User: The target is RNA polymerase sigma factor 70 region 4 type 2 domain-containing protein, from Eubacteriales.

Target sequence: MGRKMNMIDFTESFFNDDYSAMDGFDREKAKQKALEAVVPLIMDNELSRKQSICLRYKYINNKNQTEIAKILKLSQPTVSRHISAAKDIMNNSLKYCYIALSTAIDEYERLGDSH

Starting minibinder: MSREERERLKEAIAEAIASGEIDFFDLYYRMENSGTPIEELVEELAPKLLGEMPPPSEATKELLRRLLAFLLGSFRRAFKRYLSQ

Modelled complex:
């Protein structure tokens, strides 16, 4: 996927408003790496196998919940429950990832005055 | 933008993530399968989050749009890479 100026400017503008001490390219790469690292960890460590499989079928393979239920030999309410629970787990984990990221950005702003 | 405005914005976004008001998976579906541009999703979400805050400055509105675009784009890449073959 090519990098468009608008995508780069969007991310750089976020840093440039508040984080003048960081190299713009390195800041962008660091933010991307943080989220790319944490999502697989959440999927591998916090979700059950059935929760992960239901998310894959629904959002990658575009199956509706009735189709997923047939594939997995589960009831539709059970599939719905797996998807809802998986989303709740992901949402809670992503909240903390966002808090950590935004806190780190604030700390870079403070430390930019020290070195 | 004041430090207090920045902190309130961060808290609003974190709560919207936790509550599912920012529903990353449904937004992923809309980006990948309906072809909805990230910019359209940002404009849909931003007023909802701003309506939960004291009257925001223009700097706050712009920062919110930029953060949302970053979050949606980063999640899209991470989730697609992890779950795609």
């Amino acid at each position: 996927m090519g990098r468009k100026m608008n995508m780069i400017d969007f991310t750089e503008s976020f840093f440039n408003d508040d984080y003048s001490a960081m190299d713009g390219f390195d800041r962008e790469k660091a933010k991307q790496k943080a989220l790319e690292a944490v999502v697989p960890l959440i999927m591998d460590n916090e979700l059950s196998r059935k929760q992960s499989i239901c998310l894959r079928y629904k959002y990658i393979n575009n199956k509706n919940q009735t189709e997923i239920a047939k594939i997995l030999k589960l009831s539709q309410p059970t599939v719905s429950r797996h998807i809802s629970a998986a989303k709740d787990i992901m949402n809670n984990s992503l909240k903390y990832c966002y808090i950590a990221l935004s806190t780190a950005i604030d700390e870079y702003e403070r430390l930019g005055d020290s070195h | 933008m004041s430090r207090e405005e920045r902190e309130r914005l961060k808290e609003a976004i974190a709560e919207a993530i936790a509550s599912g008001e920012i529903d990353f998976f449904d937004l992923y579906y809309r980006m990948e399968n309906s072809g909805t541009p990230i910019e359209e999703l940002v404009e849909e979400l931003a007023p909802k989050l701003l309506g939960e805050m004291p009257p925001p400055s223009e700097a706050t509105k712009e920062l919110l749009r930029r953060l949302l675009a970053f979050l949606l784009g980063s999640f899209r890449r991470a989730f697609k890479r992890y779950l795609s073959q």

Model: Every structure and binding outcome here is a computed prediction, not an experimental measurement.

User: Should I expect F79N to boost binding?

Model: No, expect a decline. Phe79, in the binder's fourth helix, rests against the target's Met43 and Tyr59. With asparagine, the binder has no reliably predicted placement, probably because a small polar group cannot cover that hydrophobic patch. The starting design remains the reference.

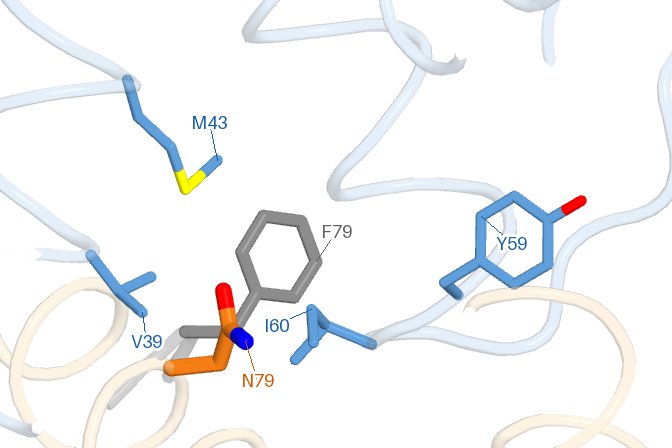
F79N near the target's Met43 and Tyr59, with the old side chain gray, the new one orange and target residues blue. Here and below, any dashes link polar atoms that lie close in one sampled model; a bond that most other predictions lack is treated as absent in the text.

User: What's your verdict on S74L: a help, a hindrance, or neither?

Model: A predicted hindrance, so it is dropped. Ser74, in the same helix, touches the target's Leu35. Leucine might seem a natural partner, but the modelled arrangement becomes uncertain, perhaps for lack of room.

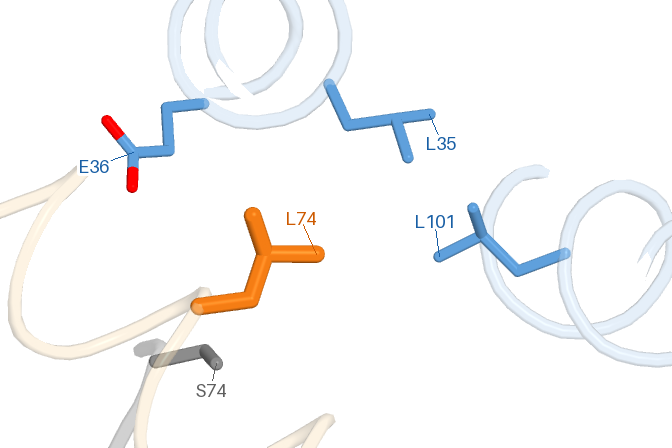
S74L beside the target's Leu35, Glu36 and Leu101.

User: Is I17P deleterious to binding?

Model: Yes, it is predicted to be, and the reference stands. Ile17, in the binder's first helix, nestles against the target's Leu94, Lys95 and Tyr98. Proline leaves no dependable model of the complex; it likely both sacrifices that packing and distorts the helix.

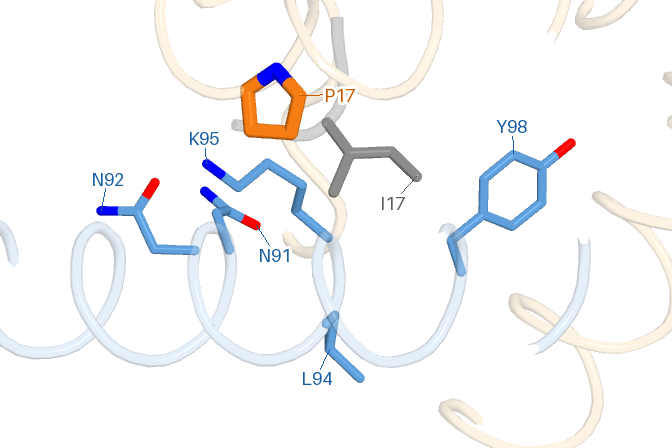
I17P facing the target's Leu94, Lys95 and Tyr98.

User: Does the binder bind better with Y82W?

Model: Yes, far better in the prediction. Tyr82, late in the fourth helix, contacts the target's Pro40 and Met43 and hydrogen-bonds to Asp44. Tryptophan keeps these partners, reaches Leu47, Ser52, Leu55 and Arg56, and adds a backbone hydrogen bond with Arg56. Its larger ring seems to fill the pocket more completely. This variant becomes the reference.

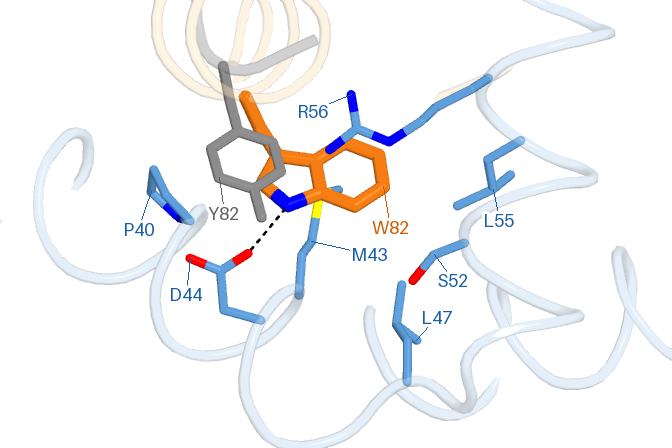
Y82W among the target's Pro40, Met43, Asp44, Leu55 and Arg56.

User: Does A78G reduce affinity?

Model: No, predicted affinity increases, and the swap is kept. Ala78, a helical turn before Trp82, sits against the target's Glu36, Val39 and Pro40, which glycine only grazes. Meanwhile, the binder's Arg81 gains packing against Glu36. Losing the methyl group may let the helices settle together more comfortably.

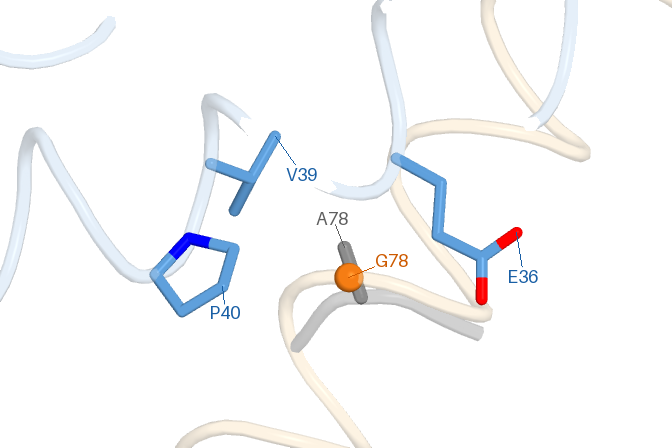
A78G opposite the target's Glu36, Val39 and Pro40.

User: Real talk, is A18G bad news for binding?

Model: No, good news: predicted binding rises, making this the reference. Ala18, in the first helix, leans on the target's Lys95. Glycine hardly meets it, and the binder's Glu15 now forms a salt bridge with that lysine, plausibly because it has room to turn.

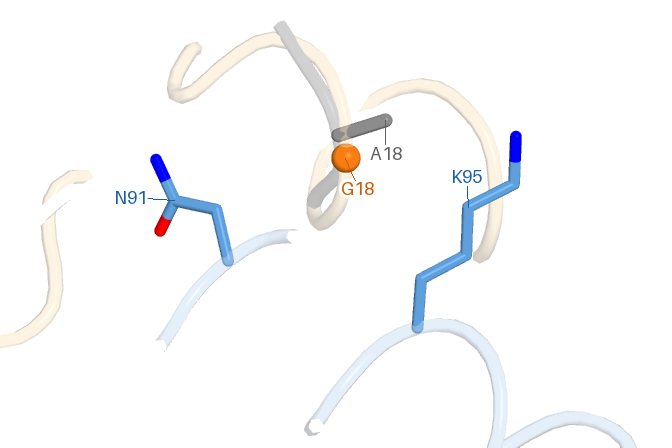
A18G near the target's Asn91 and Lys95.

User: Should I expect a boost from I17Q?

Model: No, expect a steep decline, so Ile17 stays. Glutamine retains contact with the target's Lys95 but loses Leu94 and Tyr98, and the salt bridge from the binder's Glu15 disappears. A polar amide seems poorly suited to this hydrophobic surface.

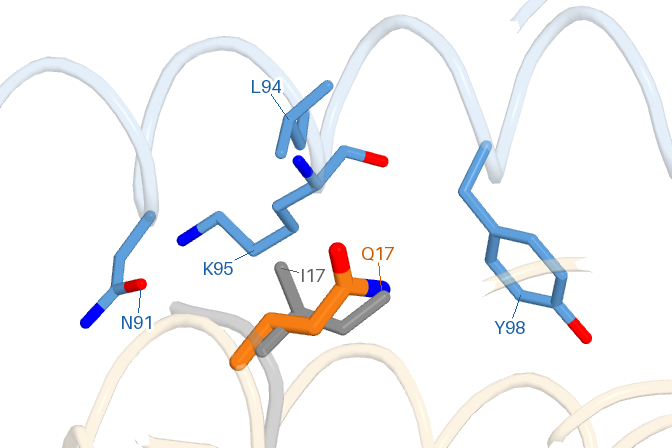
I17Q beside the target's Leu94, Lys95 and Tyr98.

User: Is R77E a help, a hindrance, or neither?

Model: Neither, really, by the prediction, and it isn't adopted. Arg77, in the fourth helix, forms a salt bridge with the target's Glu36. Glutamate still touches that residue but puts like charges together. The indifference suggests that this bridge contributes little.

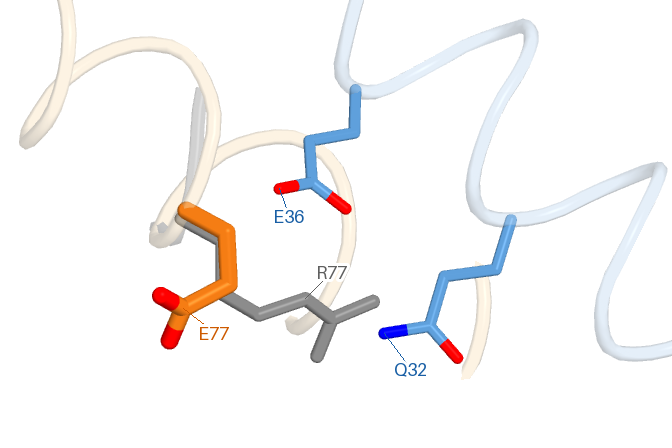
R77E near the target's Gln32 and Glu36.

User: Is E7T deleterious?

Model: No, it is predicted to be neutral, so the reference holds. Glu7, early in the first helix, lies near the target's likewise negative Asp106. Threonine makes no lasting target contact. Any repulsion it relieves is presumably weak.

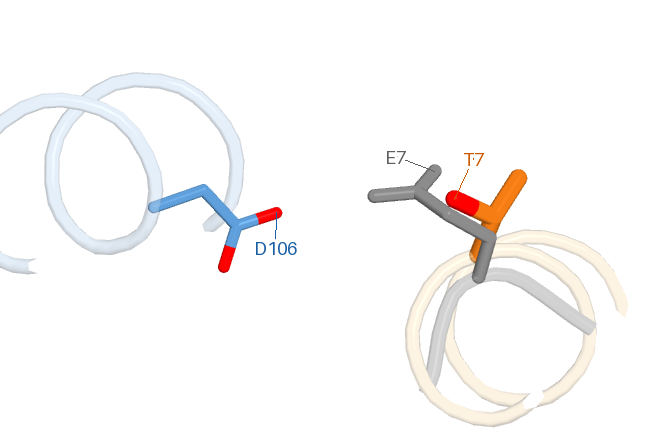
E7T with the target's Asp106.

User: Does the binder do better with G78I?

Model: No, modelled binding is worse, and Gly78 stays. Isoleucine presses on the target's Leu35, Glu36, Val39 and Pro40, where glycine makes scant contact. However, the binder's Phe70, Ser74 and Arg77 lose packing against the target's Leu101, Leu35 and Glu36, respectively. The bulk may wedge the helices apart.

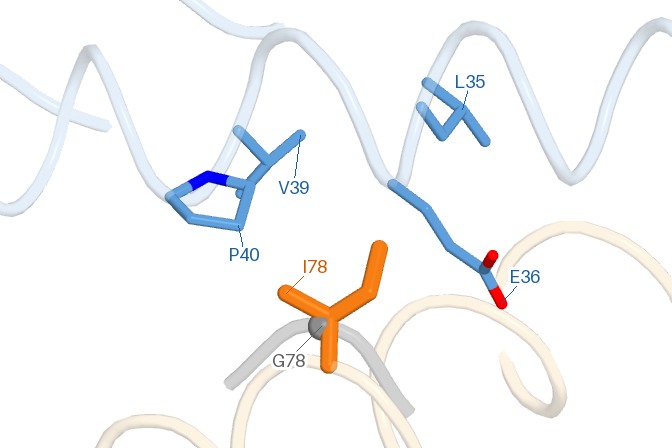
G78I against the target's Leu35, Glu36, Val39 and Pro40.

User: Does S74Y reduce affinity?

Model: Yes, predicted affinity decreases, so it is set aside. In the reference, Ser74 touches the target's Leu35 and hydrogen-bonds to the backbone of Gln32. Tyrosine spreads across Leu35, Glu36, Val39 and Leu94 but forfeits that bond. Together with the leucine variant, this suggests a snug site suited to a small polar residue.

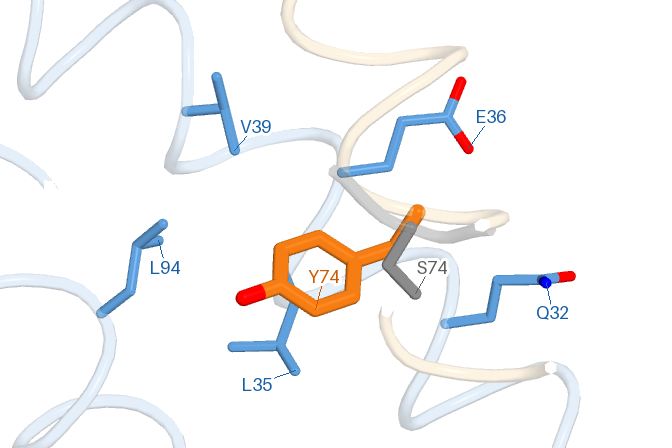
S74Y among the target's Gln32, Leu35, Glu36, Val39 and Leu94.

User: Real talk, is G18T bad news?

Model: Yes, predicted binding suffers, and Gly18 remains. Threonine hydrogen-bonds to the target's Lys95, which glycine only brushes, but the binder's Glu15 loses its salt bridge there. As with alanine, a side chain here appears to obstruct that pairing.

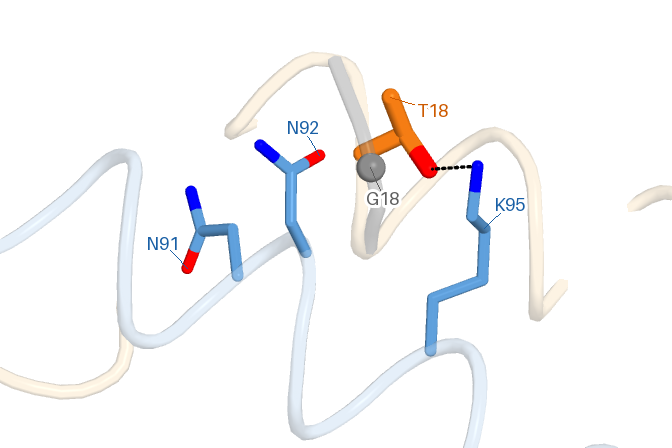
G18T near the target's Asn91, Asn92 and Lys95.

User: Should I expect F79D to boost binding?

Model: No, expect a large decline; Phe79 stays. With aspartate replacing the ring that covers the target's Met43 and Tyr59, the binder's position cannot be predicted with confidence. Burying a charge on that hydrophobic patch is probably costly.

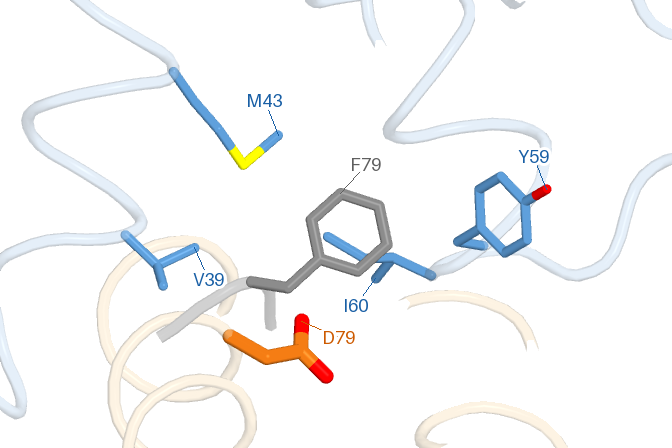
F79D facing the target's Met43 and Tyr59.

User: And your verdict on L67E?

Model: A predicted help, and it joins the reference. Leu67, in the fourth helix, only skims the target's Tyr98. Glutamate lies against that tyrosine, hydrogen-bonds to it and forms a salt bridge with the target's Lys31. The binder's Phe70 also gains contact with Tyr98, while its Ala14 loses it. An acid seems to match these polar groups better than leucine does.

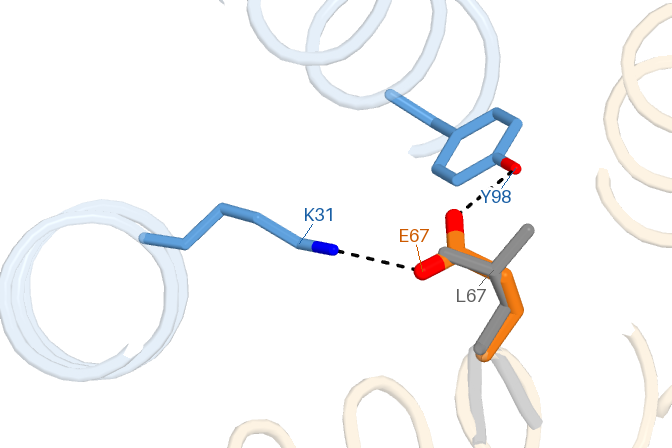
L67E with the target's Lys31 and Tyr98.

User: Is I22M deleterious?

Model: No, it is computed to be neutral and isn't carried forward. At this position, in the loop after the binder's first helix, both isoleucine and methionine scarcely reach the target's Asn91. A few contacts shift elsewhere, with no apparent net effect.

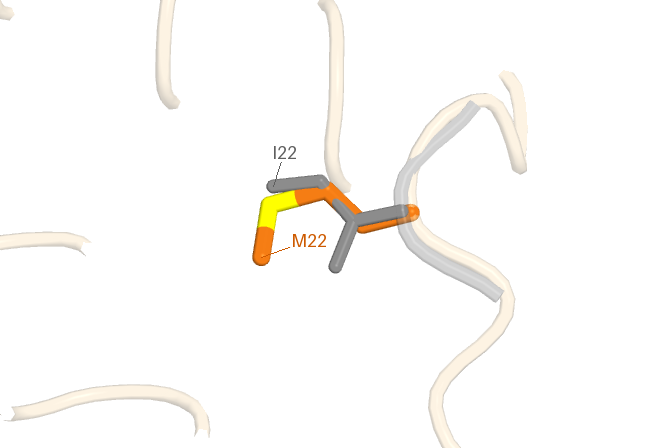
I22M, with no target residue close enough to be drawn.

User: Does the binder bind better with R77Y?

Model: No, predicted binding is about the same, so Arg77 stays. Tyrosine keeps contact with the target's Glu36 but gives up the salt bridge. As with glutamate, charge here seems to matter little.

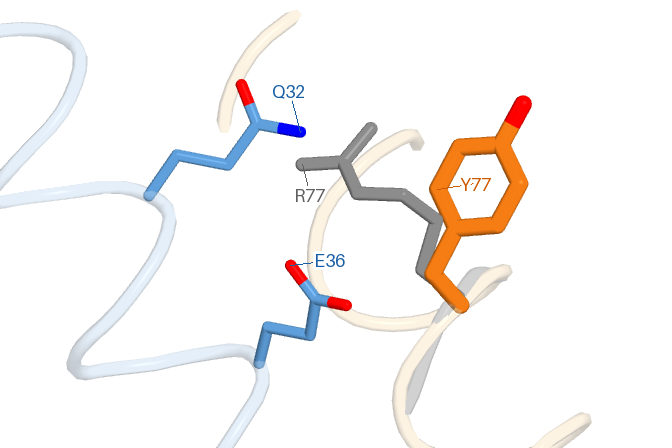
R77Y near the target's Gln32 and Glu36.

User: Which design is best overall?

Model: The one carrying A18G+L67E+A78G+Y82W. It has a confidently modelled interface and is predicted to bind far better than the starting design.

Final sequence: MSREERERLKEAIAEAIGSGEIDFFDLYYRMENSGTPIEELVEELAPKLLGEMPPPSEATKELLRRELAFLLGSFRRGFKRWLSQ

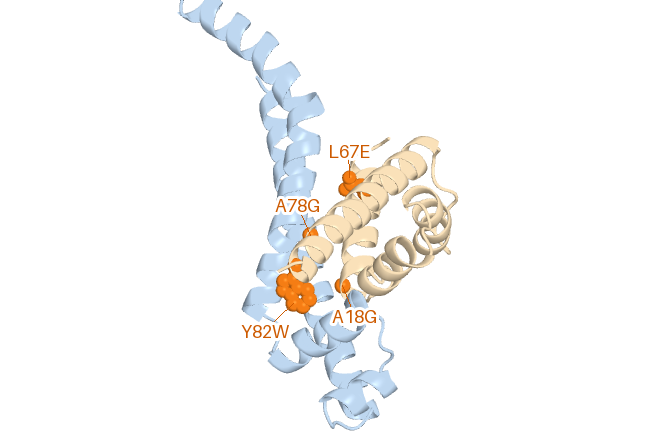
The whole final complex, with the target pale blue, the binder pale orange and side chains that differ from the start as orange spheres.

User: What does this target want from a binder?

Model: The predictions favor hydrophobic anchors: Trp82 in the target's pocket around Met43, Leu55 and Arg56, Phe79 over its Met43 and Tyr59, and Ile17 against its Leu94, Lys95 and Tyr98. The binder's Phe25 and Phe70 also pack broadly, though no swap tests them.

Where the helices meet closely, the predictions favor small binder residues: glycine at 18 and 78, and serine at 74. They also favor glutamate at 67, paired with the target's Lys31 and Tyr98. Binder positions 7, 22 and 77 tolerate the swaps tried.

They argue against polar replacements at binder positions 17 and 79, proline at 17, and added bulk at 18, 74 and 78, even when the larger side chain makes new contacts.